The target is the peptidase M17 leucyl aminopeptidase N-terminal domain-containing protein from a Deltaproteobacteria bacterium.

Target sequence: MKVHLLKPDLHQIDTVNTDTFALCLFEEDRPPRGLCGLVDWRLCGRISKMILDGQALGRLRESVLTPAYGRLPCNRLVIFGLGSRQDFSLNRAREVSWFLCDTLRKLKAPSFAIALPGSPVTALSPRARMEVFLEEAIRVFGAEDASVVQEVFVCEPTEVHRELSEAIGMVTRKLKAIWR

Starting minibinder sequence: DTLEEKKKIIKEKFPGYDVDVKYDEDDGSFYFEIDANGKYYHLYPDDDDDDDDVLDELMEWAATLLDLQ

In silico complex, binder last:
Amino acid sequence: MKVHLLKPDLHQIDTVNTDTFALCLFEEDRPPRGLCGLVDWRLCGRISKMILDGQALGRLRESVLTPAYGRLPCNRLVIFGLGSRQDFSLNRAREVSWFLCDTLRKLKAPSFAIALPGSPVTALSPRARMEVFLEEAIRVFGAEDASVVQEVFVCEPTEVHRELSEAIGMVTRKLKAIWR
Amino acid sequence: DTLEEKKKIIKEKFPGYDVDVKYDEDDGSFYFEIDANGKYYHLYPDDDDDDDDVLDELMEWAATLLDLQ
Repeated sequence: MKVHLLKPDLHQIDTVNTDTFALCLFEEDRPPRGLCGLVDWRLCGRISKMILDGQALGRLRESVLTPAYGRLPCNRLVIFGLGSRQDFSLNRAREVSWFLCDTLRKLKAPSFAIALPGSPVTALSPRARMEVFLEEAIRVFGAEDASVVQEVFVCEPTEVHRELSEAIGMVTRKLKAIWR
Repeated sequence: DTLEEKKKIIKEKFPGYDVDVKYDEDDGSFYFEIDANGKYYHLYPDDDDDDDDVLDELMEWAATLLDLQ
């Protein structure tokens, strides 16, 4: 599994070679924020419509699977609920990261693009959220068998890319020590 | 008519699971709701499928998400 860092902008989402966009949504996100908002812009407001119609509530353990309808060069979108912004914590970020990875494993997605759960709204450390996400991803995708997941694209502002790269290095070394 | 028939097919296909099919009048298509083991899935089909292909596609996704292979 290779992890890439991208910028959360329209050019990047139009050009990334990914099978799936895995998006996150707080219950209070009206309209969608961050990467989910950029993707919604390319979908001509379809995610916003789902939110207004009550089809995407942002609840914990909720996911909405939808095709891209030819609007992005990917096969599908999955929208994961984060719950309430007020209750968001690193424990919630871990839970969502696990549910996201478990769902994508079942769908046999060979690649996916995300923003870290909670971006850009949460004040929680990007490093901490990256570590939590990678720990869950490695546990779900790589513990026992060859995973189908080959590439993960993490869309976060350039200002945090160095600390996210450090988090990738730290988790990777920790995993090799455990499995060896 | 057809929606109630589809609901019956789904209940028979996924016994013991809370799986339902609904119709979105704005999109003119069916979608699935799955409530299983504290997880909630809403599944939307490709807009190019006819009704029979839509039902088959959604049932395949449901079986995958429920680990029924």

All structures and outcomes described here are model predictions, and none comes from an experiment.

The first trial, Leu65Gln in the binder's second helix, is predicted to be severely damaging. The leucine rests against target Leu107 while its backbone hydrogen-bonds to target Lys106. With glutamine, no reliable complex is modelled, perhaps because a polar amide suits this greasy contact poorly.

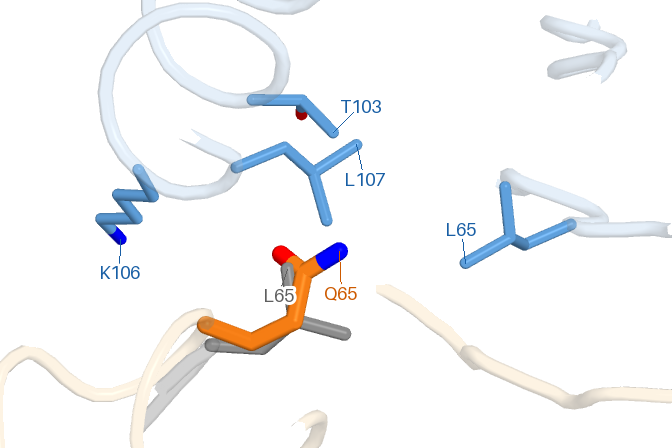
Leu65Gln is shown near target Leu65, Thr103, Lys106 and Leu107, with the old side chain gray, the new one orange and target residues blue. Dashes in these pictures mark polar contacts in a single prediction; the text follows the consensus of the predictions, so the two can differ.

Lys39Tyr, in the binder's third strand, is computed to be favorable. The lysine lies against target Trp98 and Phe99 and pairs with Asp102, but sits near the like charge of target Lys106. Tyrosine keeps the aromatic neighbors and trades the salt bridge for packing on target Arg61 and a hydrogen bond to Glu95. Binder Tyr41 also gains contacts with target Leu65 and Thr103. A ring with a polar tip seems to suit this patch, and the variant becomes the parent sequence, the design on which further substitutions are made.

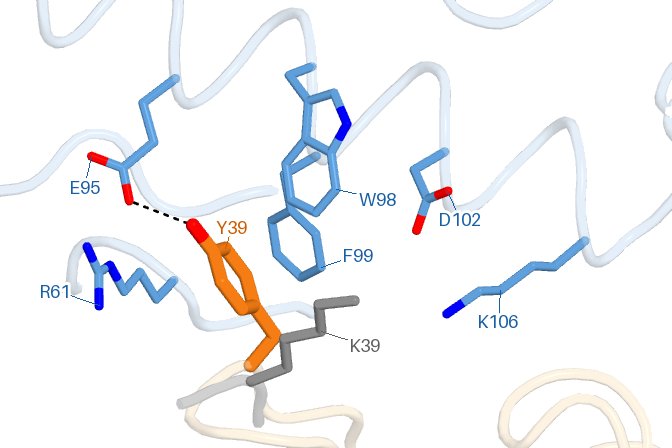
Lys39Tyr is shown with target Arg61, Glu95, Trp98, Phe99, Asp102 and Lys106.

Tyr31His with Asp67Lys is inferior by the score. In the second strand, histidine keeps tyrosine's hydrogen bond to target Gln55 but not its packing. Near the binder's end, Asp67 only grazes target Arg105 and Lys106, and lysine, probably repelled by them, finds no lasting partner. Binder Tyr41 and Leu65 lose contacts too. Either substitution could be responsible.

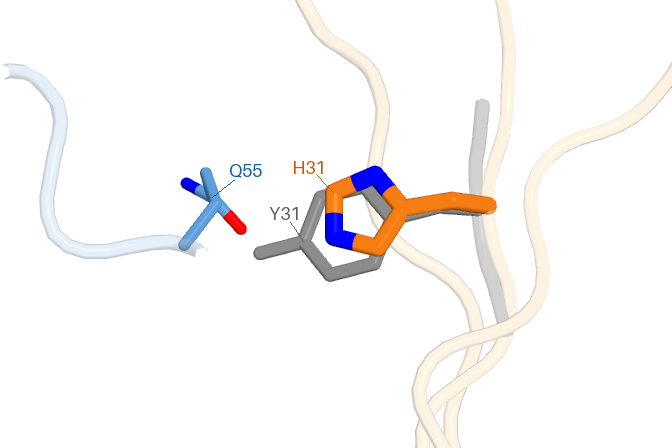
Tyr31His is shown beside target Gln55.

Combining Tyr40Thr and Tyr41His in the third strand is predicted to be tolerated, with essentially no change. Thr40 loses packing on target Glu62 but retains the backbone pairing with Arg61 and Ser63, which needs no ring. His41 still touches target Phe99 and Thr103, exchanging the Leu65 contact and the Thr103 hydrogen bond for a bond to Ser63. The parent sequence stays as it is.

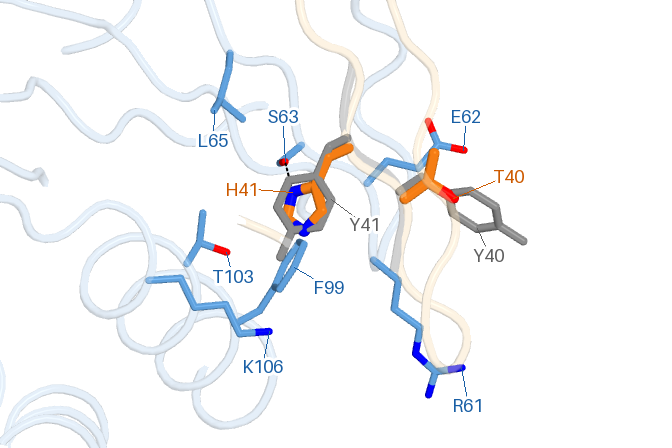
Tyr40Thr and Tyr41His are shown with target Arg61, Glu62, Ser63, Leu65, Phe99, Thr103 and Lys106.

With Tyr39Phe, the design is predicted to bind worse. The ring still meets target Arg61, Trp98 and Phe99, but the hydrogen bond to Glu95 disappears, along with some contacts made by binder Tyr40 and Tyr41. Since only a hydroxyl is removed, that group appears to contribute to tyrosine's advantage.

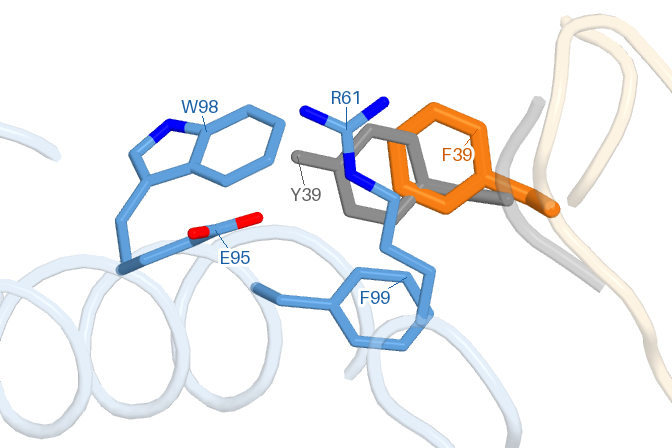
Tyr39Phe is shown with target Arg61, Glu95, Trp98 and Phe99.

The next trial pairs Leu43Lys with Tyr44Phe and is computed to be highly unfavorable. In the parent's third strand, Leu43 contacts target Leu65, while Tyr44 lies across target Met50, Val64 and Thr66 and hydrogen-bonds to Gln55. The variant has no dependable docked structure. Placing a charge against a leucine is a plausible cause, although the missing hydroxyl cannot be excluded.

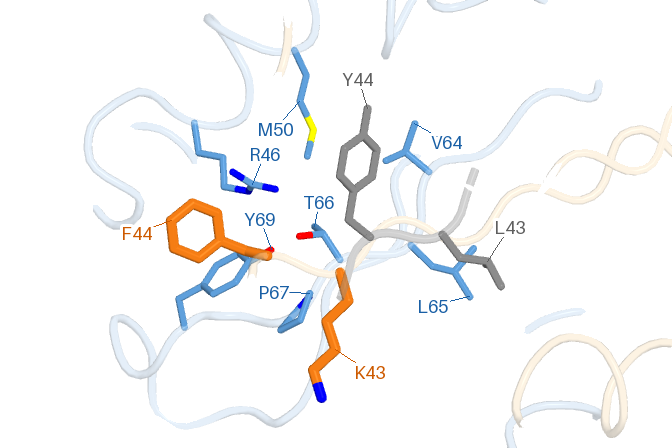
Leu43Lys and Tyr44Phe are overlaid on the parent's pose, with target Arg46, Met50, Val64, Leu65, Thr66, Pro67 and Tyr69.

Tyr41Trp together with Leu65Arg is far inferior by the score. Binder Tyr41 fits against target Leu65, Phe99 and Thr103, and binder Leu65 against target Leu107, but the variant cannot be placed with confidence. Tryptophan may be too bulky, and arginine brings positive charge to a hydrophobic contact beside target Lys106. Their effects cannot be separated.

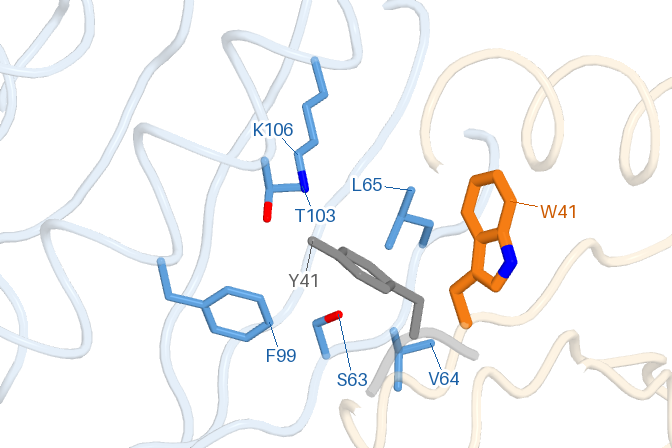
Tyr41Trp is overlaid on the parent's pose, with target Ser63, Val64, Leu65, Phe99, Thr103 and Lys106.

Asp27Leu with Tyr40Thr is predicted to be advantageous. At loop position 27, a salt bridge to target Arg46 gives way to leucine packing against Arg46 and Met50, a reminder that arginine offers a hydrocarbon stem as well as a charge. Thr40 preserves the tyrosine's contacts with target Arg61, Glu62 and Ser63. Binder His42 gains a hydrogen bond to the backbone of target Gln55, while Tyr41 loses touch with target Thr103. The new leucine packing may explain the gain, but neither substitution is tested alone. Both enter the parent sequence.

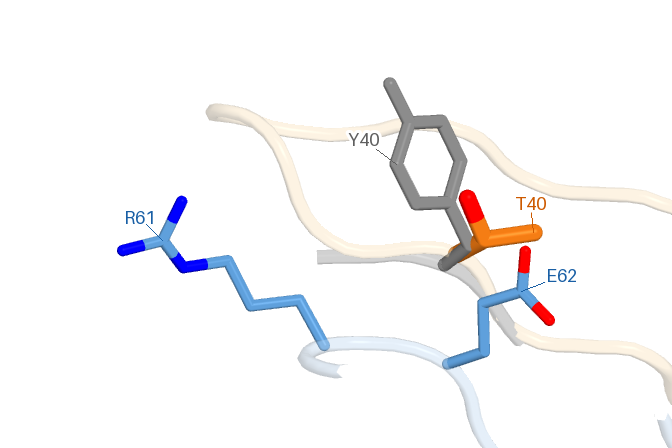
Tyr40Thr is shown beside target Arg61 and Glu62.

A variant carrying Leu27Asp and Leu65Val is predicted to bind worse. Aspartate restores the salt bridge with target Arg46 at the expense of packing on Arg46 and Met50. Valine keeps the backbone hydrogen bond to target Lys106 but no longer reaches Leu107. Each gives up a nonpolar contact, so both may contribute.

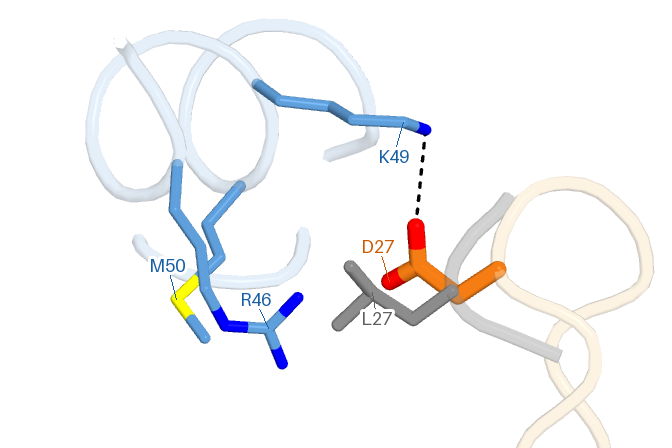
Leu27Asp is shown with target Arg46, Lys49 and Met50.

Asp24Ser plus Tyr44Asp is predicted to be very damaging. In the first strand, serine replaces a like-charge encounter with target Asp53 by a hydrogen bond. Asp44 gains a salt bridge to target Arg46 and hydrogen bonds to Thr66 and Tyr69, but loses tyrosine's packing on Val64. Binder Tyr31, Thr40 and Asp67 each lose a polar interaction. The new bonds look attractive, yet they may not repay the cost of putting a carboxylate on a surface that an aromatic ring covered.

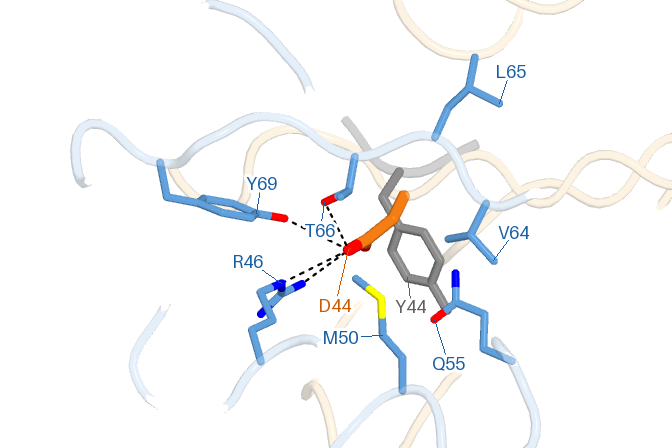
Tyr44Asp is shown with target Arg46, Met50, Gln55, Val64, Leu65, Thr66 and Tyr69.

Gly38Ala with Leu43Ala is computed to be strongly unfavorable. Gly38, in the loop before the third strand, only brushes target Arg61, whereas Leu43 sits against target Leu65. No convincing complex emerges. Alanine might be too short at position 43, or might strain a turn that relies on glycine's flexibility.

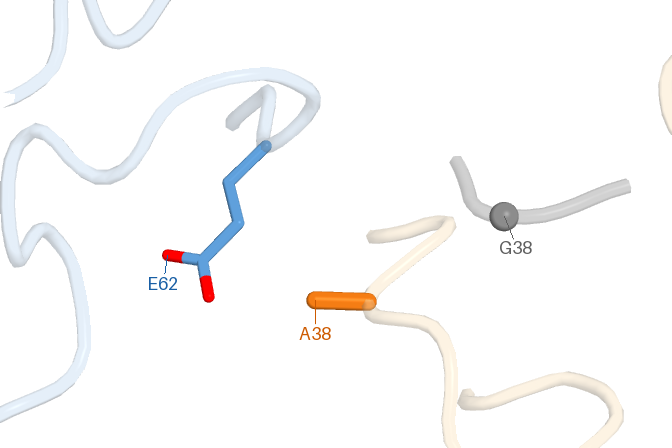
Gly38Ala is overlaid on the parent's pose near target Glu62.

The pair Tyr31Gly and Asp47Glu is inferior by the score. Glycine removes the ring that packs against and hydrogen-bonds to target Gln55, and glycine also tends to destabilize strands. In the loop after the third strand, Glu47 reaches target Arg46 for a salt bridge but abandons aspartate's contact with Tyr69. Other contacts shift in both directions, leaving the cause uncertain.

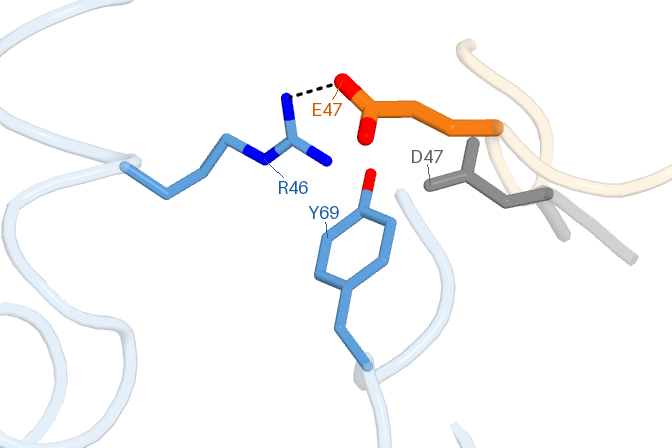
Asp47Glu is shown with target Arg46 and Tyr69.

Introducing Tyr41Met and Leu43Lys gives a design predicted to bind much worse. The original side chains rest on target Phe99 and Leu65, respectively, and their replacements yield no trustworthy arrangement. Lys43 has now accompanied a large loss twice, which casts suspicion on it, though each time it comes with another substitution.

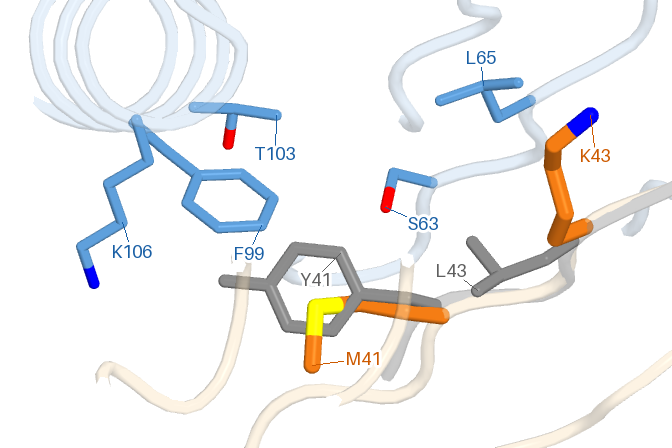
Tyr41Met and Leu43Lys are shown with target Ser63, Leu65, Phe99, Thr103 and Lys106.

Gly38Pro combined with Asp67Pro is far inferior by the score. Here Gly38 makes only a glancing contact with target Arg61, and Asp67 forms a salt bridge with target Lys106. The variant's placement is unresolved. Proline removes that charge pair and restricts the backbone at both sites, and either effect could matter.

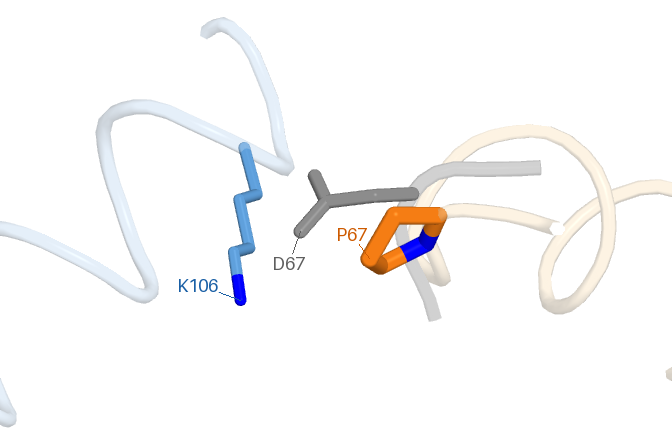
Asp67Pro is overlaid on the parent's pose beside target Lys106.

Tyr39Ile is computed to be very unfavorable. Isoleucine still touches target Arg61 and Phe99 but loses both the Trp98 packing and the Glu95 hydrogen bond. Hydrophobicity alone does not seem sufficient here.

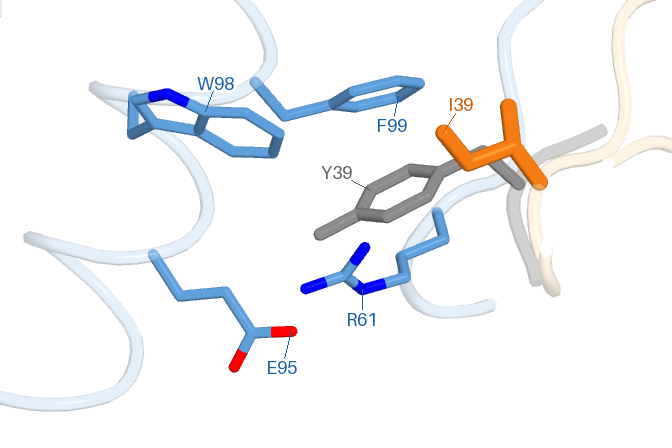
Tyr39Ile is shown with target Arg61, Glu95, Trp98 and Phe99.

Tyr39Trp is predicted to be highly damaging. Despite its larger ring system, tryptophan also contacts target Arg61 and Phe99 while missing Trp98 and Glu95. Binder Tyr41 recovers its hydrogen bond to target Thr103, which does not compensate. The site appears to select for tyrosine's particular shape and hydroxyl.

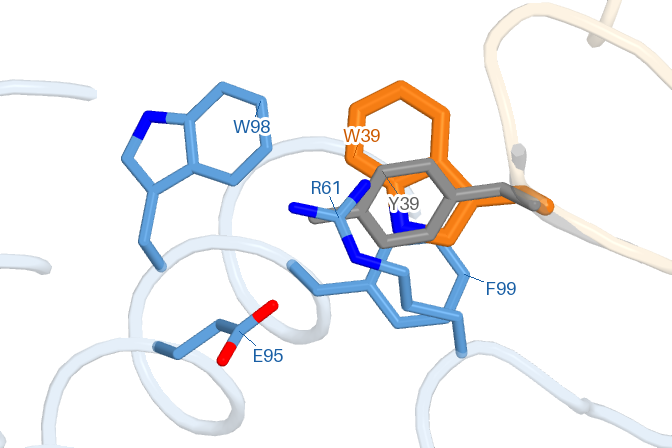
Tyr39Trp is shown with target Arg61, Glu95, Trp98 and Phe99.

Asp26Arg with Thr64Asp is superior by the score. At loop position 26, aspartate sits against the like-charged target Asp53, and arginine turns this into a salt bridge, though a backbone hydrogen bond to target Lys49 is lost. In the second helix, Asp64 exchanges threonine's packing on target Lys106 for a salt bridge with Lys108. Both improve charge matching, so neither can take sole credit, and both are carried forward.

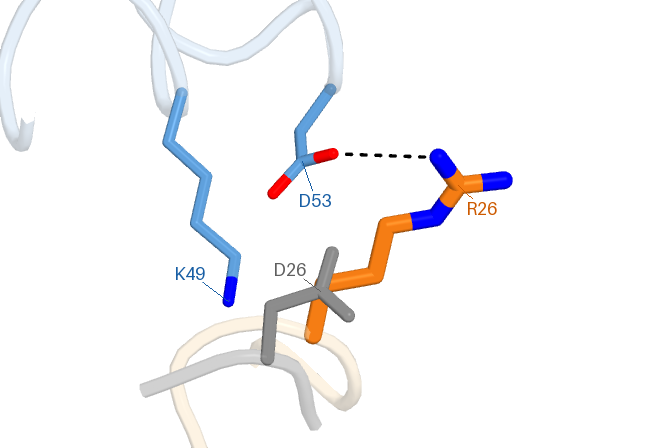
Asp26Arg is shown with target Lys49 and Asp53.

This last variant is the best overall and is predicted to bind far better than the starting design. It carries Asp26Arg, Asp27Leu, Lys39Tyr, Tyr40Thr and Thr64Asp.

Final sequence: DTLEEKKKIIKEKFPGYDVDVKYDERLGSFYFEIDANGYTYHLYPDDDDDDDDVLDELMEWAADLLDLQ

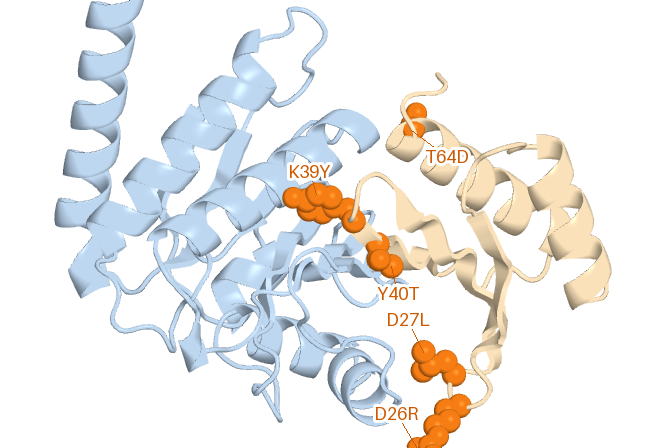
The whole final complex is shown with the target pale blue, the binder pale orange and the side chains that differ from the start as orange spheres.

For this target, the predictions favor a binder strand that pairs its backbone with target Arg61, Ser63 and Leu65, through binder positions 40, 42 and 44. Position 40 accepts threonine or tyrosine. The clearest preference is for tyrosine at binder position 39, against target Arg61, Trp98 and Phe99. It outperforms lysine, phenylalanine, isoleucine and tryptophan, although its hydrogen bond to target Glu95 is not seen in the final model. Binder Leu65, against target Leu107, also appears important.

Evidence from paired substitutions is less direct. It favors a ring at binder position 41 against target Phe99, leucine at 43 against target Leu65, tyrosine at 44 over target Met50 and Val64, and tyrosine at 31 beside target Gln55. Around this core, it favors leucine at 27 against target Arg46 and Met50, a positive side chain at 26 facing target Asp53, and acidic ones at 64 and 67 facing target Lys108 and Lys106.

The predictions argue against polar or shortened side chains at binder positions 43 and 65, against replacing Gly38, and against giving up the packing at 27 or 44 for a salt bridge to target Arg46.